The target was a PA2169 family four-helix-bundle protein from Sphingobacteriaceae.

Target sequence: MATTETAENQISALNKLIKINNDRAEGYKKGLEGTQDADLKTLFTGYVAQSQKNSAELEGFVKSLGGEPADSTSISGDLHHAWMDVKSTFTGKDRHSVLADCEAGEDVAKKAYKEALGDTDISWDANISSAISSQNQGILSAHNEVKALRDAAKS

Starting minibinder sequence: SEKEARESFEMLYDYAEAKVDQFLAHLDEMTPEVRERVLRLRREALAALQEVKAAEGSYAEKRRKLRAVLRRIAEAQEEIRRLRAAQ

Computed backbone of the complex, before any changes:
């Protein structure tokens, strides 16, 4: 009973983080469309890959727990990734605006990881929480980089 | 599903809050006049967000209202940039 419920709580939280990473990958792909700056193209390409790697790792954990991983391509007519709505609000074509949109998206991802790691209703397997913590550090690093570049950019 | 619609709304709401928090960037570099206008814009944006959060209706309907508020937030961010450039 507790073990099954523990696995289900972990699976639910992992699937939310999978969706966050899939949304994050799509957000950075949109950022690539919005910039001509070579350094941002390189940086954002790396963050797309980071997001995809995070998602794949989380999918592996869901499978190991006996769950069904969230599928970024499994969309019914009424369902959208949250990031799809965020993508539609991308307004910037200049360096500062693109970075500001990405930074706000990173804040959403940061919040999601903080909530998953801090949720007292989830008894994380140690290897899983360790991996989520490592992914969180990578996202925090990306957030700080994007924020610094945004702050250095003039409108 | 309704759970997915709720999660989508909540993520977009969090994004909108993050965009409003950006109004406070470089606040200490603003003249008192610009700072007061920025804080007013922030107050209005937060009030609009709270109205959407409290509104009746499906999460799909609330998400549409939230997108309209996000457009207003984007316009406020552009206004802030213009005010800073002119000071």
């Amino acid at each position: 009973m507790a073990t099954t419920e523990t696995a289900e709580n972990q699976i639910s939280a992992l699937n939310k983080l999978i969706k966050i990473n899939n949304d994050r990958a799509e957000g950075y792909k949109k950022g690539l469309e919005g910039t001509q700056d070579a350094d941002l193209k390189t940086l954002f390409t790396g963050y797309v890959a980071q997001s995809q790697k995070n998602s794949a790792e989380l999918e592996g954990f869901v499978k190991s727990l006996g769950g069904e991983p969230a599928d970024s391509t499994s969309i019914s007519g009424d369902l959208h990734h949250a990031w799809m709505d965020v993508k539609s609000t991308f307004t910037g074509k200049d360096r500062h605006s693109v970075l500001a949109d990405c930074e706000a998206g990173e804040d959403v991802a940061k919040k999601a990881y903080k909530e998953a790691l801090g949720d007292t209703d989830i008894s994380w397997d140690a290897n899983i929480s360790s991996a989520i913590s490592s992914q969180n550090q990578g996202i925090l690093s990306a957030h700080n980089e994007v924020k610094a570049l945004r702050d250095a950019a003039k409108s | 599903s309704e759970k997915e619609a709720r999660e989508s709304f909540e993520m977009l709401y969090d994004y909108a809050e993050a965009k409003v928090d950006q109004f406070l960037a470089h606040l200490d570099e603003m003249t008192p006049e610009v700072r007061e206008r920025v804080l007013r814009l922030r107050r209005e944006a937060l009030a609009a967000l709270q109205e959407v959060k409290a509104a009746e209706g499906s999460y799909a309907e609330k998400r549409r209202k939230l997108r309209a508020v996000l457009r207003r937030i984007a316009e406020a961010q552009e206004e802030i940039r213009r005010l800073r450039a002119a000071q």

Nothing here was measured: the structures and all effects on binding are computed predictions.

## Variant 1: E4D/A5E

E4D/A5E, near the start of the binder's first helix, ranked better than the starting design and became the incumbent. The shorter Asp4 kept the salt bridge to target Lys19, and position 5 had no lasting contact as either alanine or glutamate. Binder Tyr15 lost its contact with target Val86. None of this explained the gain.

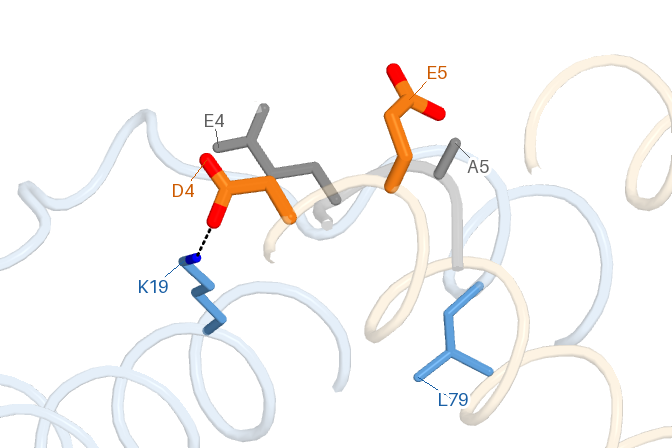
E4D/A5E beside target Lys19 and Leu79, with old side chains in gray, new ones in orange and target residues in blue. In every panel, a dashed line is a polar contact in that particular model; the text counts only contacts that most of the models share.

## Variant 2: L12F/Y15K

With L12F/Y15K in helix 1, predicted affinity decreased sharply. Binder Tyr15 had nestled among target Leu79, Ala82, Trp83, Ala104, Gly105 and Val108, of which lysine kept only Trp83. Position 12 moved from target Asp78 and Ala82 to Leu79, His80 and Trp83 as the binder shifted, and both salt bridges to target Lys19 broke. A charged side chain probably suited this nonpolar patch poorly, though Phe12 may have contributed.

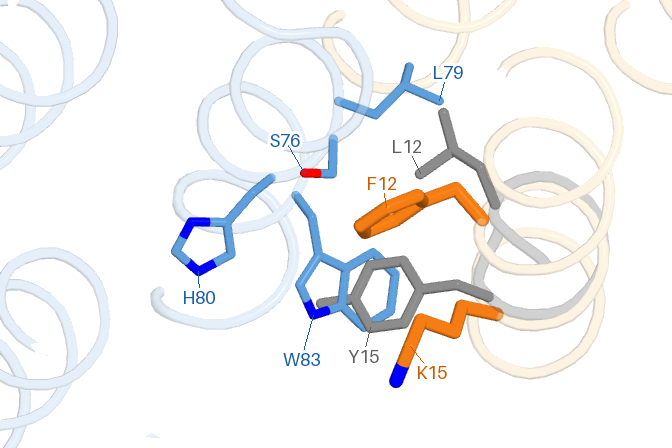
L12F/Y15K with target Leu79, His80 and Trp83, the old binder superimposed on the new pose.

## Variant 3: D14S/K19Q/Q22H

The calculation strongly disfavored D14S/K19Q/Q22H, further along helix 1, and gave no reliable placement for the binder. In the incumbent, Asp14 had paired with target Lys111 and Lys19 with target Asp101, while Gln22 hydrogen-bonded to target Glu103 and the Ala100 backbone. Removing two complementary charges and altering that amide together was plausibly too much.

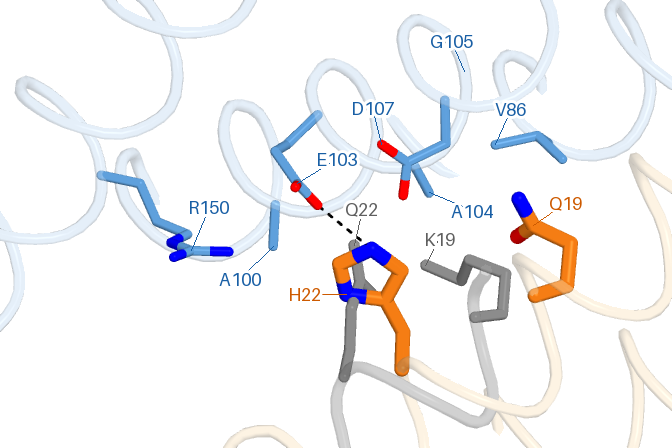
K19Q and Q22H near target Ala100, Glu103 and Ala104.

## Variant 4: S8Y/M11V/D14Y

S8Y/M11V/D14Y, on successive turns of helix 1, was far inferior by the score. Binder Ser8 had hydrogen-bonded to the target's Ser76 backbone, and Met11 had lain against target Lys16 and Ile20. In a shifted pose, Tyr8 met target His81 and Ala82, and Val11 met Ala82. Tyr14 exchanged the salt bridge to target Lys111 for a hydrogen bond to Glu115. The new contacts apparently could not compensate, particularly with binder Tyr15 pulled away from target Leu79 and Ala82.

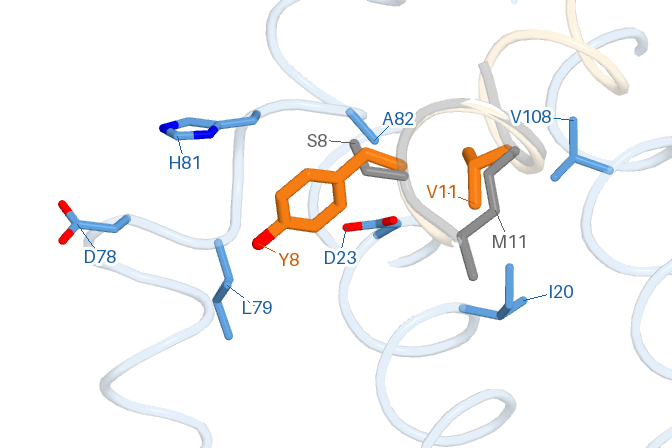
S8Y and M11V with target Ile20, His81 and Ala82.

## Variant 5: E7K/Y15W/A18V

The helix 1 mutations E7K/Y15W/A18V ranked much worse, and the binding mode became uncertain. Lysine replaced the glutamate that had paired with target Lys19, inviting repulsion. Tryptophan added bulk in the patch occupied by Tyr15, as did valine where Ala18 had sat against target Ala104 and Asp107. Any of the three could have been responsible.

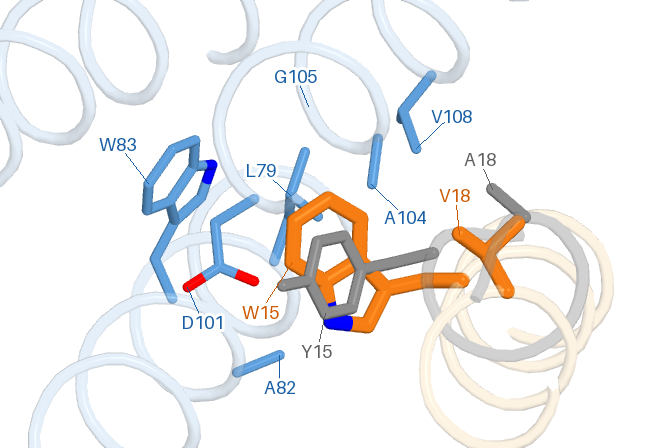
Y15W and A18V with target Leu79, Trp83, Ala104 and Val108.

## Variant 6: A60V/R67W/A74N

Predicted affinity increased with A60V/R67W/A74N in helix 3, and all three were carried forward. Binder Arg67 had formed a salt bridge with target Asp78; tryptophan instead rested against target His81 and Ala82. Position 60 stayed out of steady contact, and position 74 went from grazing target Thr89 to grazing Asp85. Surface buried by the indole was the likeliest benefit, although that mutation was not tested alone.

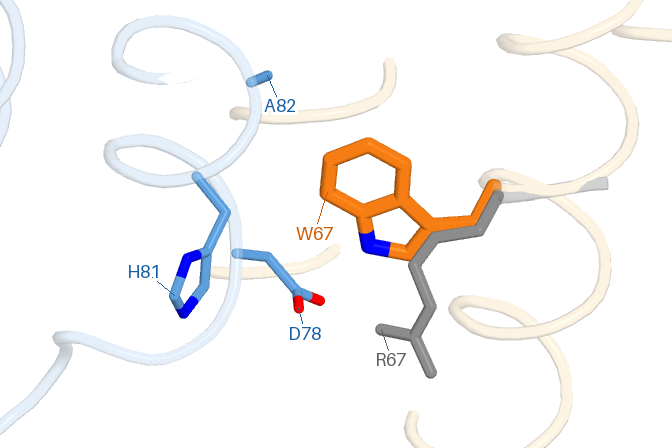
R67W beside target Asp78, His81 and Ala82.

## Variant 7: K19A/Q22L

K19A/Q22L, late in helix 1, was heavily disfavored by the calculation. Alanine gave up the salt bridge to target Asp101 and only brushed Val86. Leucine touched target Thr91, Ala100, Asp101 and Ala104 but could not make glutamine's hydrogen bonds. The binder moved, and its Tyr15 left target Ala104 and Gly105, suggesting that these polar contacts had helped hold the helix in register.

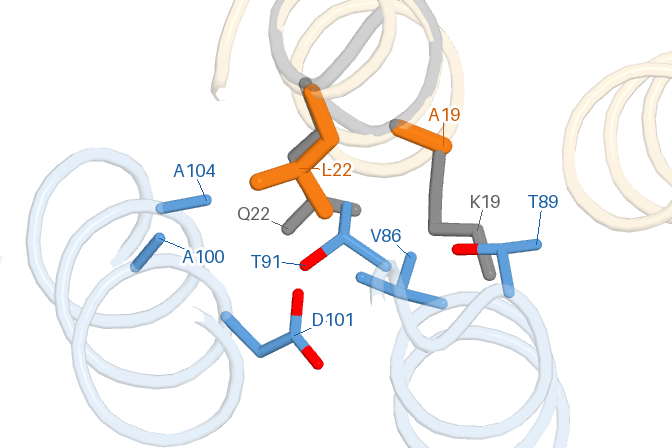
K19A/Q22L with target Val86, Ala100, Asp101 and Ala104, the old binder superimposed on the new pose.

## Variant 8: M11I/E78D

M11I/E78D, in helices 1 and 3 respectively, ranked about level with the incumbent and was not kept. Isoleucine preserved methionine's contacts with target Lys16, Ile20 and Leu79, so either hydrophobic side chain seemed adequate. Shortening binder Glu78 removed a hydrogen bond to target Ser97 without an evident net cost.

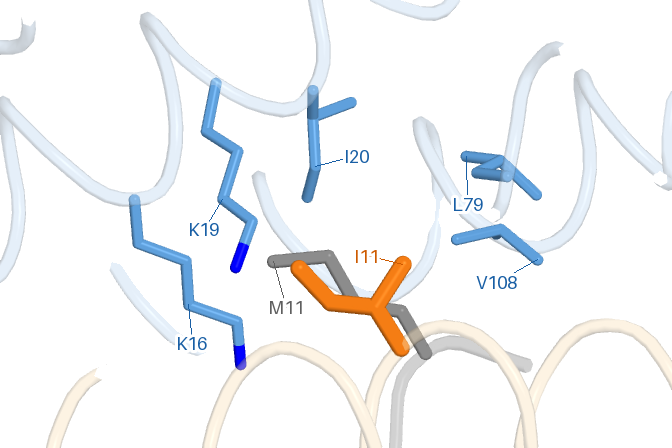
M11I among target Lys16, Ile20 and Leu79.

## Variant 9: M11V/Y15I/W67F

Predicted affinity decreased steeply for M11V/Y15I/W67F, and no trustworthy complex emerged. All three mutations shrank binder side chains that had covered the target: Met11 at Ile20 and Leu79, Tyr15 between Ala82 and Val108, and, from helix 3, Trp67 at His81 and Ala82. Hydrophobicity alone was apparently insufficient without the reach and shape to fill these sites.

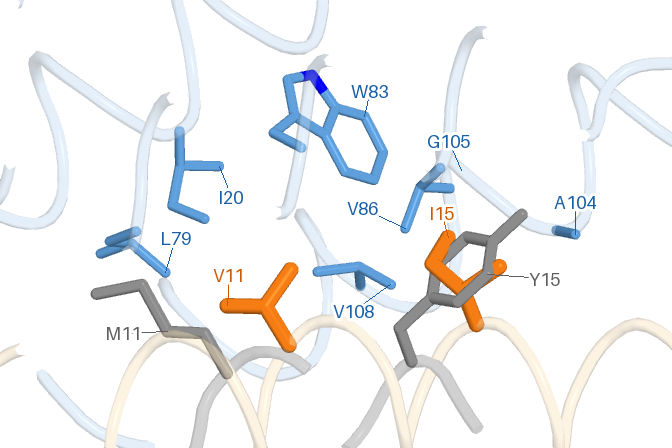
M11V and Y15I with target Ile20, Leu79, Trp83 and Val108.

## Variant 10: K3Y/A18Y

K3Y/A18Y in helix 1 proved greatly inferior by the score, with the binder's position left unresolved. Binder Lys3 had hydrogen-bonded to target Ser12, and Ala18 had fitted against target Ala104 and Asp107. A rigid ring at position 18 may have held the helices apart, though the change at position 3 could also have mattered.

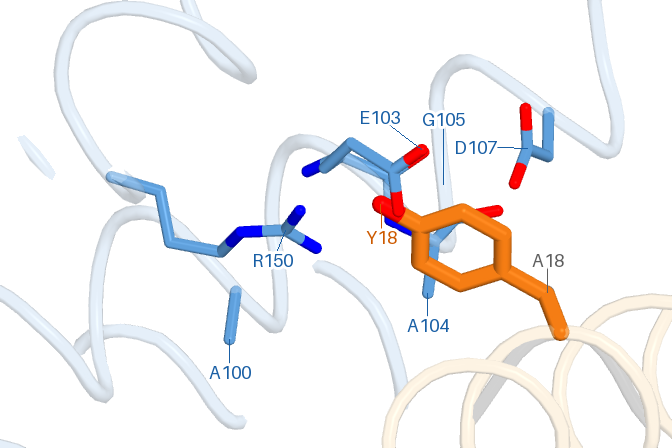
A18Y near target Ala104 and Asp107, the variant superimposed on the earlier design's pose.

## Variant 11: Y15M/Q22R/R81I

Y15M/Q22R/R81I ranked far worse and yielded no dependable docking. Helix 1 lost both the ring at position 15 and the amide that had bonded to target Ala100 and Glu103. In helix 3, isoleucine could not reproduce Arg81's salt bridge to target Asp94 or its hydrogen bond to Ser97. With three sites disturbed, the blame could not be divided.

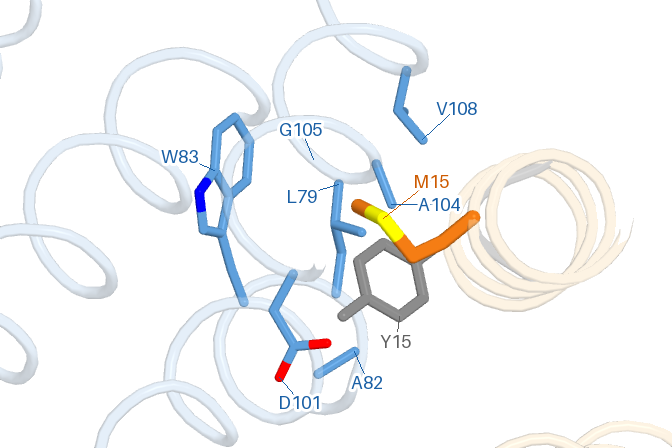
Y15M among target Leu79, Ala82, Ala104 and Val108, the variant superimposed on the earlier design's pose.

## Variant 12: Y15F/A25D

The calculation favored Y15F/A25D, which became the incumbent. Phenylalanine gave up tyrosine's hydrogen bond to the target's Ala82 backbone but kept its packing partners and added Trp83 and Asp101. In the loop after helix 1, where Ala25 had made no persistent contact, aspartate formed a salt bridge with target Arg150. A better-seated ring, the new charge pair or both could have accounted for the gain.

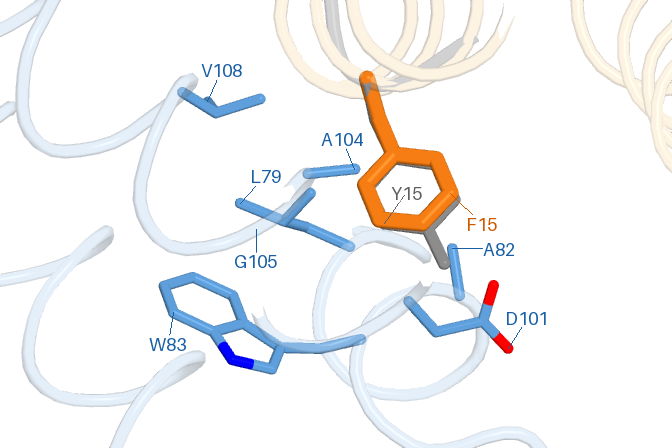
Y15F surrounded by target Leu79, Ala82, Trp83, Asp101, Ala104, Gly105 and Val108.

## Variant 13: S8G/A18M

Predicted affinity was essentially unchanged by S8G/A18M in helix 1, so the incumbent stood. Position 8 only skimmed target Ser76 and Gly77 as either residue. Methionine extended position 18 from target Ala104 to Asp107 and Lys111, while binder Met11 traded target Leu79 for Ser76. A larger residue could thus fit at position 18, perhaps because this one was flexible.

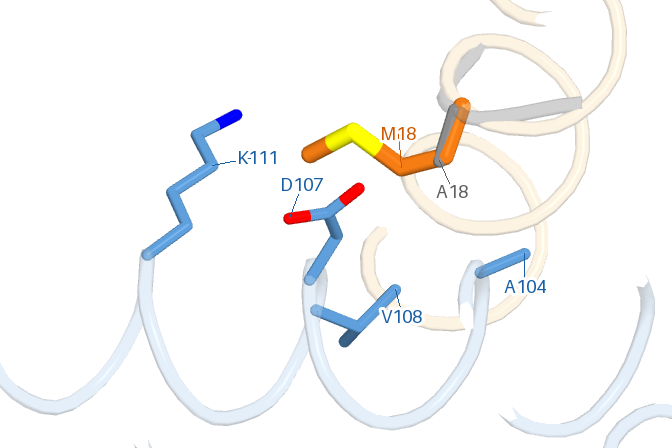
A18M alongside target Ala104, Asp107 and Lys111.

## Variant 14: Q22L/D25N

Q22L/D25N, spanning the end of helix 1 and the following loop, was markedly inferior by the score. Leucine touched target Ala100 but forfeited the hydrogen bonds to its backbone and to Glu103. Neutral Asn25 kept only a glancing contact with target Arg150. Losing both polar anchors probably explained the drop.

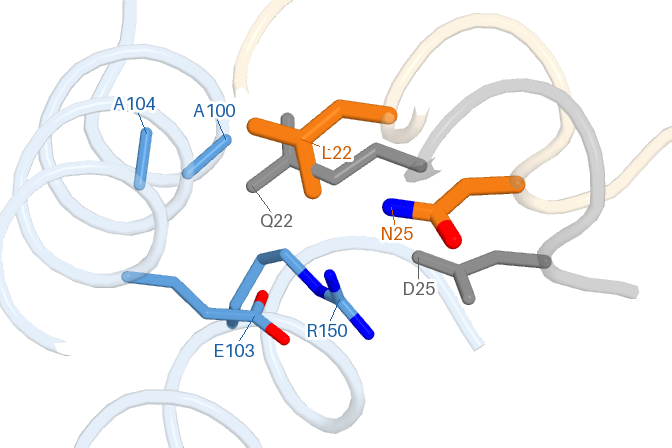
Q22L/D25N with target Ala100, Glu103 and Arg150.

## Variant 15: E7A/A18V

E7A/A18V in helix 1 ranked much worse. Ala7 could not maintain the salt bridge to target Lys19. Val18 added a contact with target Asp107, but binder Asp14 lost touch with target Val108, and binder Arg81 with target His96. The missing charge pair, an awkward fit of the branched valine, or both may have been at fault.

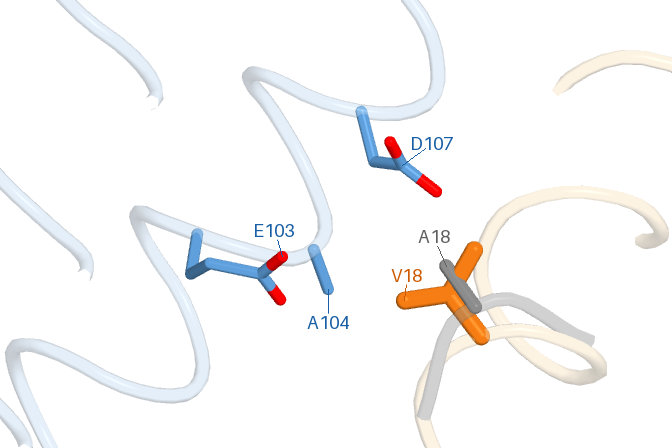
A18V beside target Glu103, Ala104 and Asp107.

## What the predictions favor

The best design was variant 12, combining E4D/A5E, A60V/R67W/A74N and Y15F/A25D. It ranked far better than the start, with a confidently predicted interface.

Final sequence: SEKDERESFEMLYDFAEAKVDQFLDHLDEMTPEVRERVLRLRREALAALQEVKAAEGSYVEKRRKLWAVLRRINEAQEEIRRLRAAQ

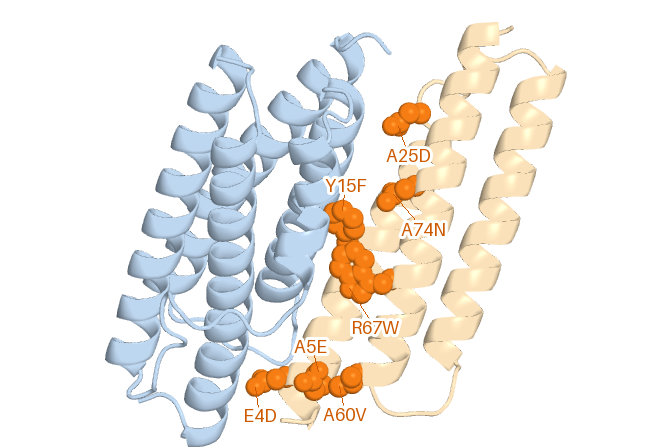
The final complex, with the target pale blue, the binder pale orange and side chains that differ from the start as orange spheres.

The predictions favor a hydrophobic center on the binder: phenylalanine at 15 among target Leu79, Ala82, Trp83, Ala104 and Val108, methionine or isoleucine at 11 against Ile20, and tryptophan at 67 over His81 and Ala82. At position 18, facing target Ala104, they accept alanine or methionine.

Around this center they favor complementary polar groups. Binder acids at 4 and 7 meet target Lys19, the one at 14 meets Lys111, and the one at 25 meets Arg150. Binder Lys19, Arg63 and Arg81 pair with target Asp101, Asp78 and Asp94, respectively, while binder Gln22 and His26 hydrogen-bond to target Ala100/Glu103 and Asp151.

The changes to avoid, judged only in combination with other mutations, are valine at 11, tryptophan or a nonaromatic residue at 15, valine or tyrosine at 18, replacement of Gln22, and removal of the charge at 7, 14, 19, 25 or 81.